Biochemist: The target is a NIPSNAP domain-containing protein from Pseudomonadota, and the starting design is an 87-residue minibinder.

Target: MFYEMRTYTIQIGKMQTYLKHFEENGLPVISRYTTLVGWWYTEIGELNQVIHIWAYESLDERIKKRTALYQDPDWLEGFVPIAFPMLEKMESKLLMPAAFSPIK

Starting design: GKVRLEIFDLDKGELLDVVDGMAAKEAYNVMKKARENGWRVLDFDLLKNDKGQFILIALFIDKDGRRYEYDFIFNTFEDLIEVLKKH

Backbone model:
């Protein structure tokens, strides 16, 4: 399995609005294409961040699935125009599981 | 809507070119032409830096194994969405 960790910094005061919008209008749509491993927001440390990890079988599958996601009007017109203006920063890391990881 | 394209040689760590003031259609055509030339996409990502710019990153490998990074830089959400809707 191949994993992607996305880290977004949310504008101050927008976290609850972002969480609600993602749960209602983002998650149902992205779940058509991708497999969620976990979704977190920071409580202590570097605040106003959401961290979410997705599983793919390969990098080629990630490219295919994310391309299809951005062609879905529920995502591109229904989710993105409200969500993206709330973001200060968007970061991503591509990860491979270590041999001892419980998630492989 | 204006797009800035920065092109890097990933093997040498060098900036190869900058095209500023690109229209959304032209940005889409750059990506399309790379695929038509037989370049393989190694990665494709959408990021936002701490200056508030959205960056659409394409990592390519050509037929000779040379690796390139194409960074499409958008100053506003409106410029980004215009490119995304043209695909």
């Amino acid at each position: 399995m191949f994993y992607e960790m996305r880290t977004y910094t949310i504008q101050i005061g927008k976290m609850q609005t972002y969480l609600k919008h993602f749960e209602e209008n983002g998650l149902p749509v992205i779940s058509r294409y991708t497999t969620l491993v976990g979704w977190w927001y920071t409580e202590i440390g570097e605040l106003n961040q959401v961290i979410h990890i997705w599983a793919y079988e390969s990098l080629d599958e990630r490219i295919k699935k994310r391309t299809a996601l951005y062609q879905d009007p529920d995502w591109l017109e229904g989710f993105v125009p409200i969500a993206f203006p709330m973001l200060e920063k968007m970061e991503s890391k591509l990860l491979m599981p270590a041999a001892f990881s419980p998630i492989k | 809507g204006k797009v800035r394209l920065e092109i890097f040689d990933l093997d040498k760590g060098e900036l190869l070119d900058v095209v500023d003031g690109m229209a959304a259609k032209e940005a889409y055509n750059v990506m399309k032409k790379a695929r038509e030339n037989g370049w393989r996409v190694l990665d494709f990502d959408l990021l936002k830096n701490d200056k508030g710019q959205f960056i659409l990153i394409a990592l390519f490998i050509d037929k000779d194994g040379r690796r390139y990074e194409y960074d499409f830089i958008f100053n506003t959400f409106e410029d980004l969405i215009e490119v995304l809707k043209k695909h």

How does the binder sit?

Structural biologist: Mainly on its third strand and second helix. The strand runs past the target's Arg6 and Arg62 and makes a backbone hydrogen bond with its Met90. The helix lies against a largely nonpolar target patch of Tyr70, Leu76, Val80, Pro81 and Phe84. Nothing here is measured: the complexes are predicted, and effects on binding are judged from how their interfaces score.

Biochemist: Each step mutates the current lead, the best design so far. What does D45Y do in the third strand?

Structural biologist: It is predicted to be strongly deleterious. The binder's Asp45 forms salt bridges with the target's Arg6 and Arg62, despite the like charge of Glu4 nearby. With tyrosine, the complex cannot be modelled reliably. Putting a bulky, neutral ring where a carboxylate pairs with arginines is the likely problem.

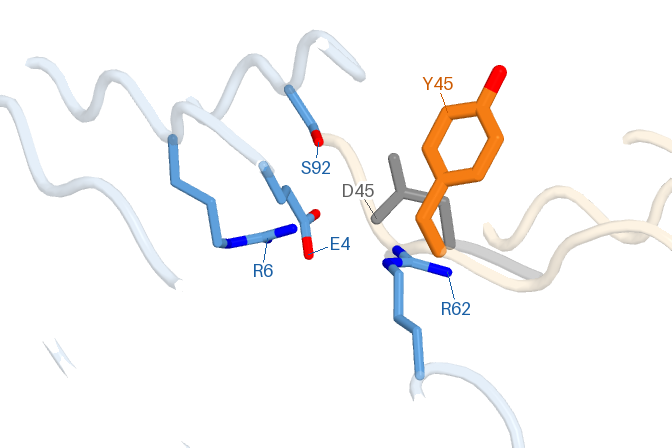
D45Y beside the target's Glu4, Arg6, Arg62 and Ser92, with the old side chain gray, the new one orange and target residues blue. Here and below, any dashes link polar atoms that lie close in one sampled model; some don't hold up in repeat predictions, and the text doesn't count them.

Biochemist: And L46F, next along the strand?

Structural biologist: That ranks lower than the start. The binder's Leu46 hydrogen-bonds through its backbone to the target's Arg6 and rests against Tyr70 and Phe84. Phenylalanine leaves the binder's placement uncertain. It is also nonpolar, so its size or rigid shape may be the obstacle.

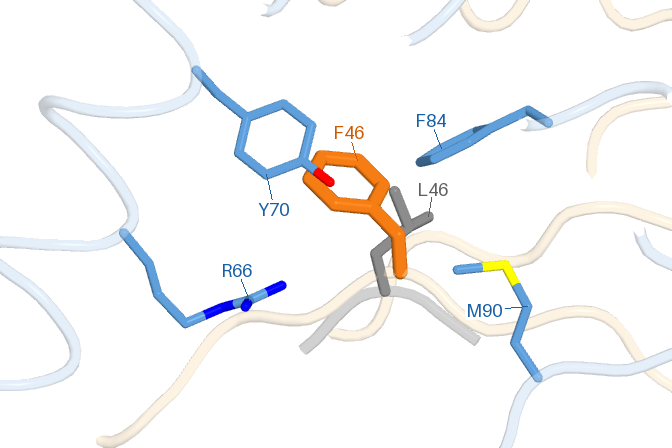
L46F among the target's Arg66, Tyr70, Phe84 and Met90.

Biochemist: What about K48Y, on the same strand?

Structural biologist: The variant is expected to be a much weaker binder. Lys48 lies along the target's Glu88, Lys89 and Met90, hydrogen-bonds to the backbone of Leu87, and pairs its own backbone with that of Met90. Tyrosine yields no dependable binding mode, perhaps because a stiff ring cannot reproduce the reach of a flexible chain tipped with an amine.

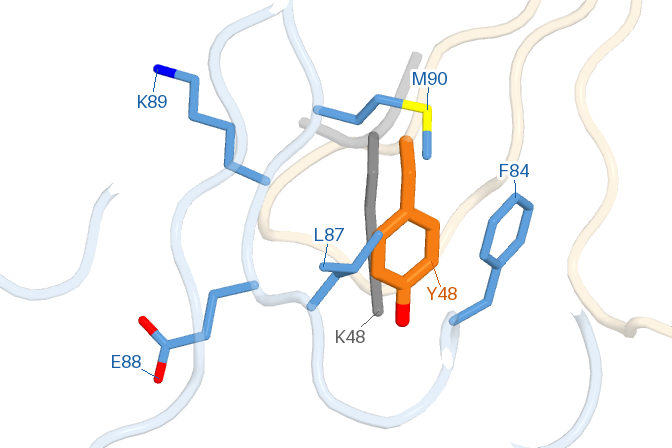
K48Y with the target's Phe84 and the stretch from Leu87 to Met90.

Biochemist: How does F54I fare in the fourth strand?

Structural biologist: It is far inferior by the score. The binder's Phe54 nestles against the target's Phe84 and Met90, and with isoleucine the prediction is too uncertain to read contacts from. A flat ring may suit those aromatic and sulfur-containing neighbours in a way that a shorter, branched chain cannot.

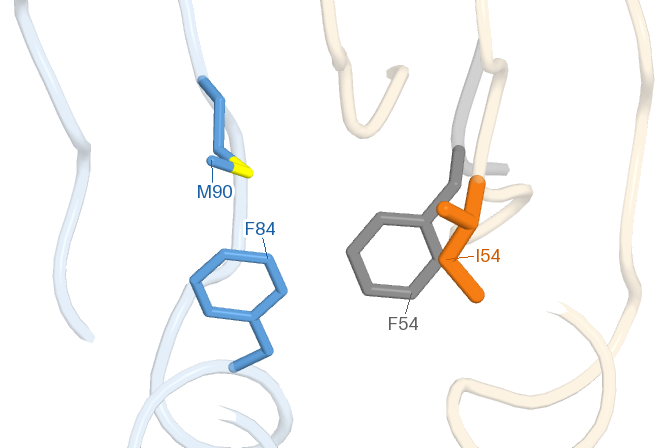
F54I next to the target's Phe84 and Met90.

Biochemist: Back in the third strand, what happens with F44T?

Structural biologist: It ranks far higher and becomes the current lead. Both residues make a backbone hydrogen bond to the target's Arg62. Nearby, the binder's Asp43 gains contact with the target's Leu59, while its Val41 parts from the target's Ile63. These small shifts do not explain so large a gain, although threonine is compact and generally suits strands.

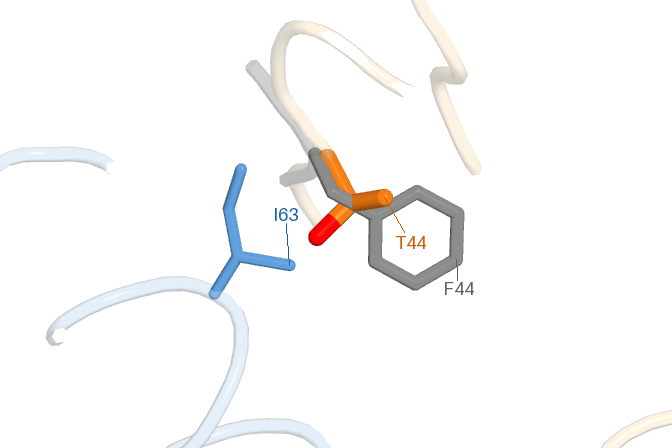
F44T near the target's Ile63.

Biochemist: With Thr44 in place, what does K48Q give?

Structural biologist: A design that ranks far lower. The lysine's contacts along the target from Leu87 to Met90 give way to an unreliable model of the complex. Glutamine can donate hydrogen bonds, but like tyrosine it is uncharged, which suggests that lysine's charge, its reach or both matter here.

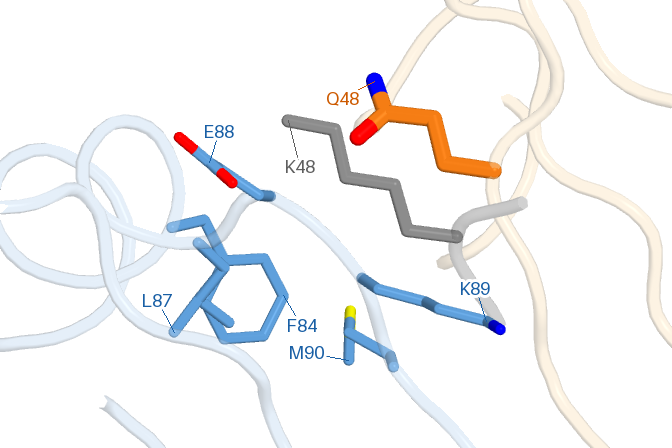
K48Q alongside the target's Phe84, Leu87, Glu88, Lys89 and Met90.

Biochemist: And D45S?

Structural biologist: It is predicted to be deleterious. The salt bridges to the target's Arg6 and Arg62 disappear, and serine only grazes Arg62 and Ser92. Any relief of repulsion from the target's Glu4 apparently fails to compensate. Since a small and a large neutral residue both lose ground, the negative charge probably matters.

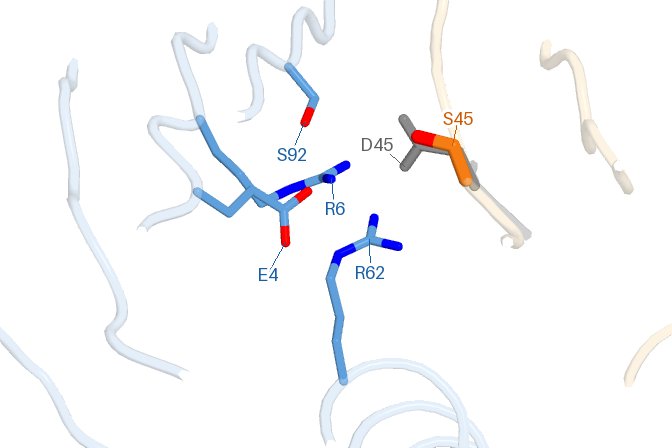
D45S with the target's Glu4, Arg6, Arg62 and Ser92.

Biochemist: Moving to the second helix, how does I81Y compare?

Structural biologist: It is superior by the score and joins F44T in the current lead. Ile81 touches the target's Leu76. Tyrosine keeps that contact, extends to Val80 and Pro81, and adds a hydrogen bond to the Leu76 backbone. The site seems to reward a ring that covers more nonpolar surface while offering a hydroxyl to the main chain.

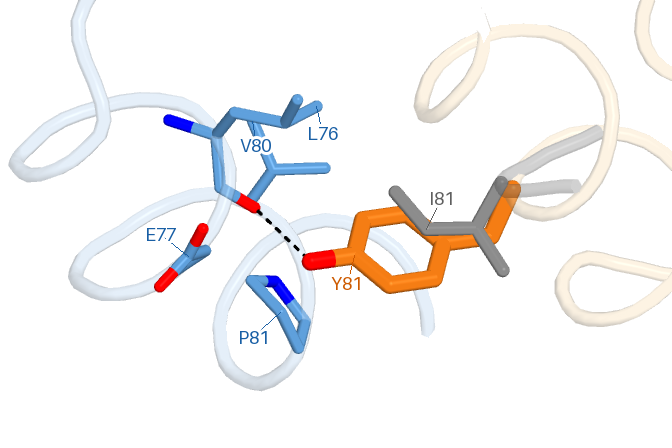
I81Y beside the target's Leu76, Glu77, Val80 and Pro81.

Biochemist: What does F54Q do in the fourth strand?

Structural biologist: Much weaker binding is expected. Glutamine hardly reaches the target's Phe84 and Met90, where the ring sits snugly. The binder's Asp43 also loses the target's Leu59, and its Phe77 loses the target's Pro85. Together with the isoleucine result, this points to a need for a broad nonpolar face.

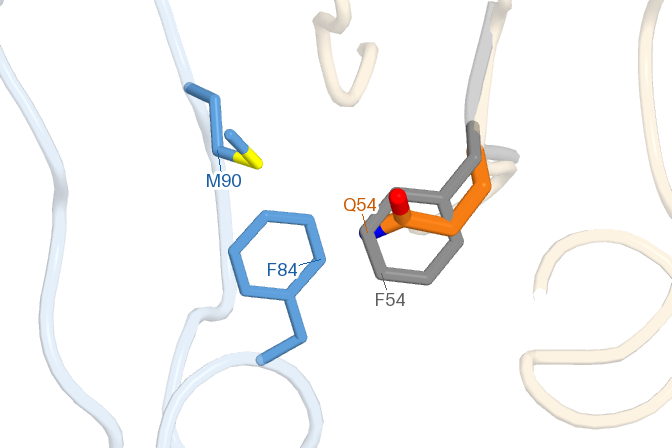
F54Q with the target's Phe84 and Met90.

Biochemist: How about F77K, in the second helix?

Structural biologist: That ranks far lower. In the current lead, Phe77 covers the target's Val80, Pro81, Phe84 and Pro85, whereas the lysine variant has no trustworthy placement. A charge is presumably costly to bury against these side chains, which offer it no partner.

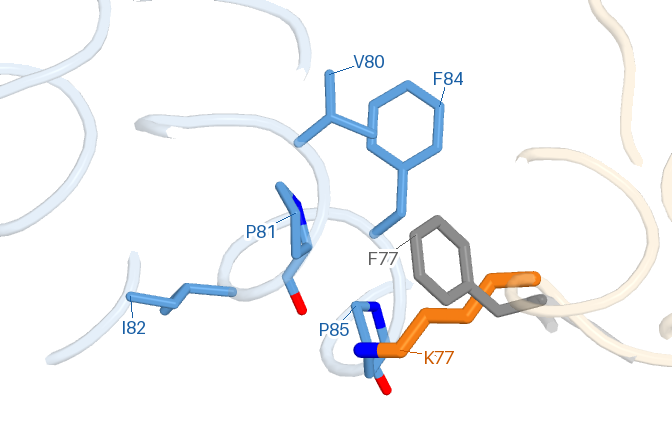
F77K, with the variant laid onto the earlier design's pose, near the target's Val80, Pro81, Ile82, Phe84 and Pro85.

Biochemist: What is the effect of D43V, in the third strand?

Structural biologist: It is predicted to be beneficial, and it is carried forward. Asp43 touches the target's Leu59 and forms a salt bridge with Arg62, while valine meets the target's Tyr70 instead.

Other contacts move too. The binder's Leu42 reaches the target's Thr67, and its Thr44 settles against Ile63 and switches its backbone hydrogen bond from Arg62 to Arg66. Meanwhile, the binder's Leu46 and Phe54 lose the target's Tyr70 and Met90, respectively. The gain may therefore reflect a reseated strand as much as the valine's own nonpolar contact.

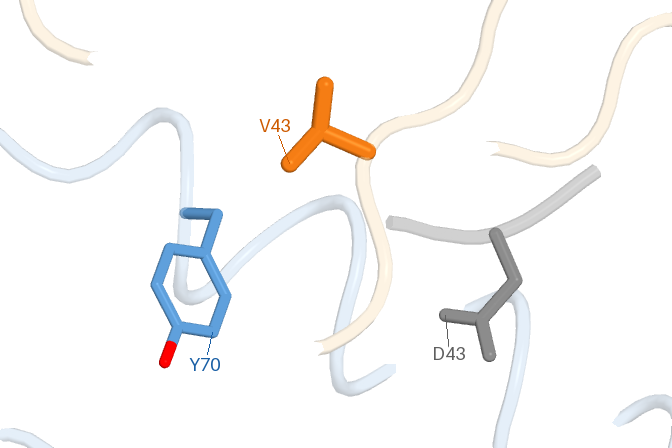
D43V beside the target's Tyr70, with the old binder laid onto the new pose.

Biochemist: On that background, what about L46V?

Structural biologist: This variant is expected to be a stronger binder and becomes the current lead. The backbone hydrogen bond to the target's Arg6 and the contact with Phe84 both persist, while valine trades the target's Met90 for Tyr70. Given the earlier phenylalanine result, a compact, strand-favoring side chain seems to fit best, though the two steps start from different leads.

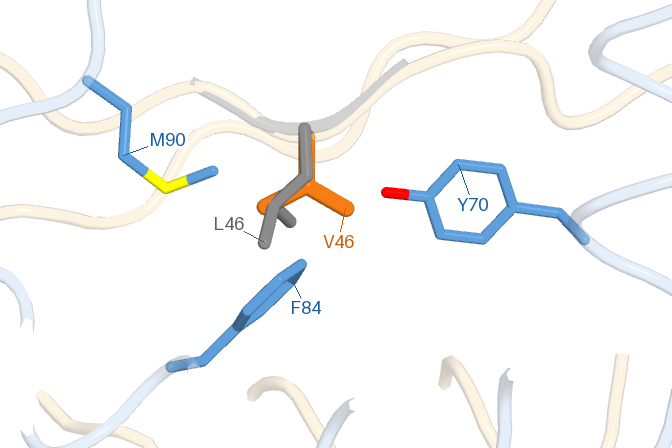
L46V among the target's Tyr70, Phe84 and Met90.

Biochemist: And R67K, in the fifth strand?

Structural biologist: It is predicted to be neutral, so the binder keeps Arg67. Arginine forms a salt bridge with the target's Asp60, which lysine only brushes. That pairing appears to contribute little.

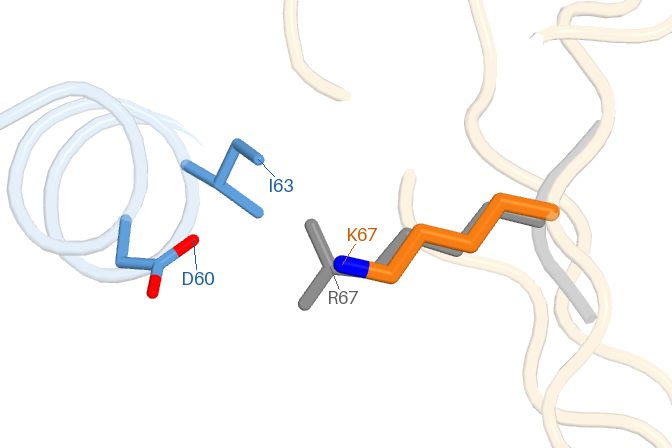
R67K near the target's Asp60 and Ile63.

Biochemist: How does L84W do in the second helix?

Structural biologist: By the score, it is inferior to the current lead. The binder's Leu84 rests on the target's Tyr70 and Leu76, and tryptophan adds the target's Val80 and Phe84. Contacts around Tyr70 also change: the binder's Val46 gains a backbone hydrogen bond to it, but Val43 loses touch with it, and His87 loses both its packing there and its hydrogen bond to the Tyr70 backbone. The large ring may cost its neighbours more than it contributes.

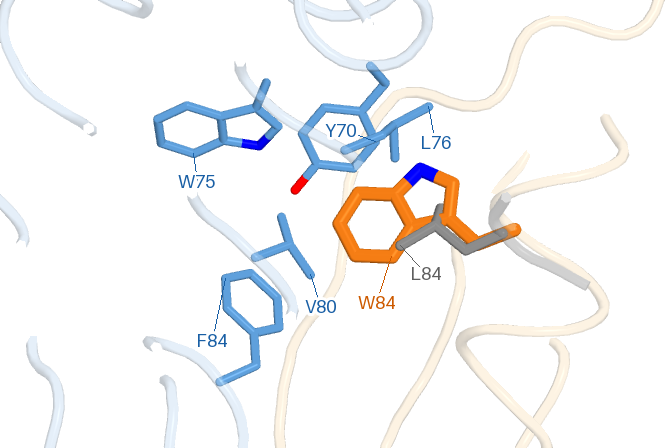
L84W with the target's Tyr70, Trp75, Leu76, Val80 and Phe84.

Biochemist: What about D50S, in the loop after the third strand?

Structural biologist: It ranks about level and is not kept. The binder's Asp50 lies against the target's Lys89 and forms a salt bridge with it, while serine makes only marginal contact. Salt bridges can give little net benefit when water competes for the charges, which may apply here.

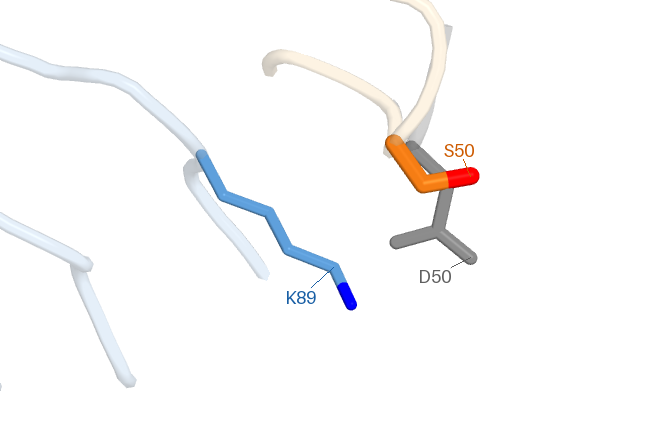
D50S next to the target's Lys89.

Biochemist: And L47E, in the third strand?

Structural biologist: The predicted effect is neutral, and Leu47 stays. Leucine only skims the target's Arg6, Met90, Glu91 and Ser92, and glutamate is similarly loose against Arg6, Met90 and Ser92. No salt bridge to Arg6 appears, so neither side chain seems placed to do much.

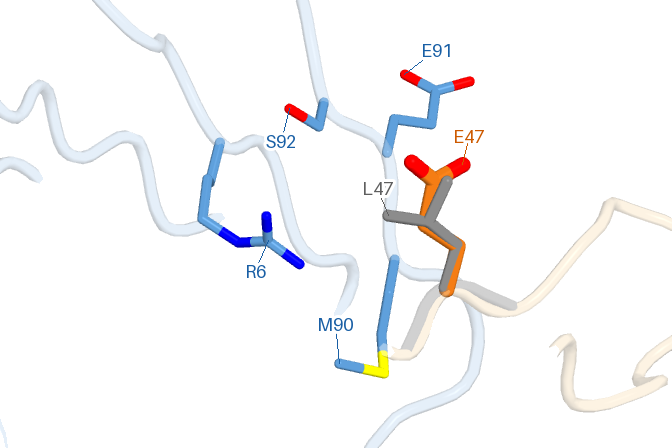
L47E near the target's Arg6, Met90, Glu91 and Ser92.

Biochemist: Which design is best overall?

Structural biologist: The one carrying D43V+F44T+L46V+I81Y. It ranks far higher than the start, and its interface is predicted with confidence.

Final design: GKVRLEIFDLDKGELLDVVDGMAAKEAYNVMKKARENGWRVLVTDVLKNDKGQFILIALFIDKDGRRYEYDFIFNTFEDLYEVLKKH

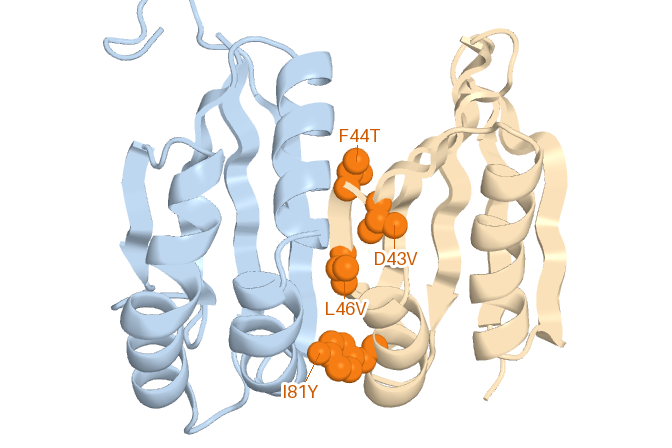
The whole final complex, with the target pale blue, the binder pale orange and the side chains that differ from the start as orange spheres.

Biochemist: So what does this target want from a binder?

Structural biologist: The predictions favor a strand with compact, beta-branched residues at Val43, Thr44 and Val46, whose backbone hydrogen-bonds to the target's Arg66 and Arg6. On that strand they also favor an acidic Asp45 facing the target's Arg6, Arg62 and Arg66, and a long, basic Lys48 lying along the target from Leu87 to Met90.

Over the target's nonpolar patch, they favor the binder's Phe54 and Phe77 against Phe84, its Tyr81 across Leu76, Val80 and Pro81, and its medium-sized Leu84 against Tyr70 and Leu76. Binder positions 47, 50 and 67 tolerate the substitutions tried.

They argue against neutral replacements at 45 or 48, giving up the rings at 54 or 77, and adding bulky rings at 46 or 84. Extra contacts and salt bridges are no guarantee of a higher rank, so each side chain is best judged together with its effect on its neighbours.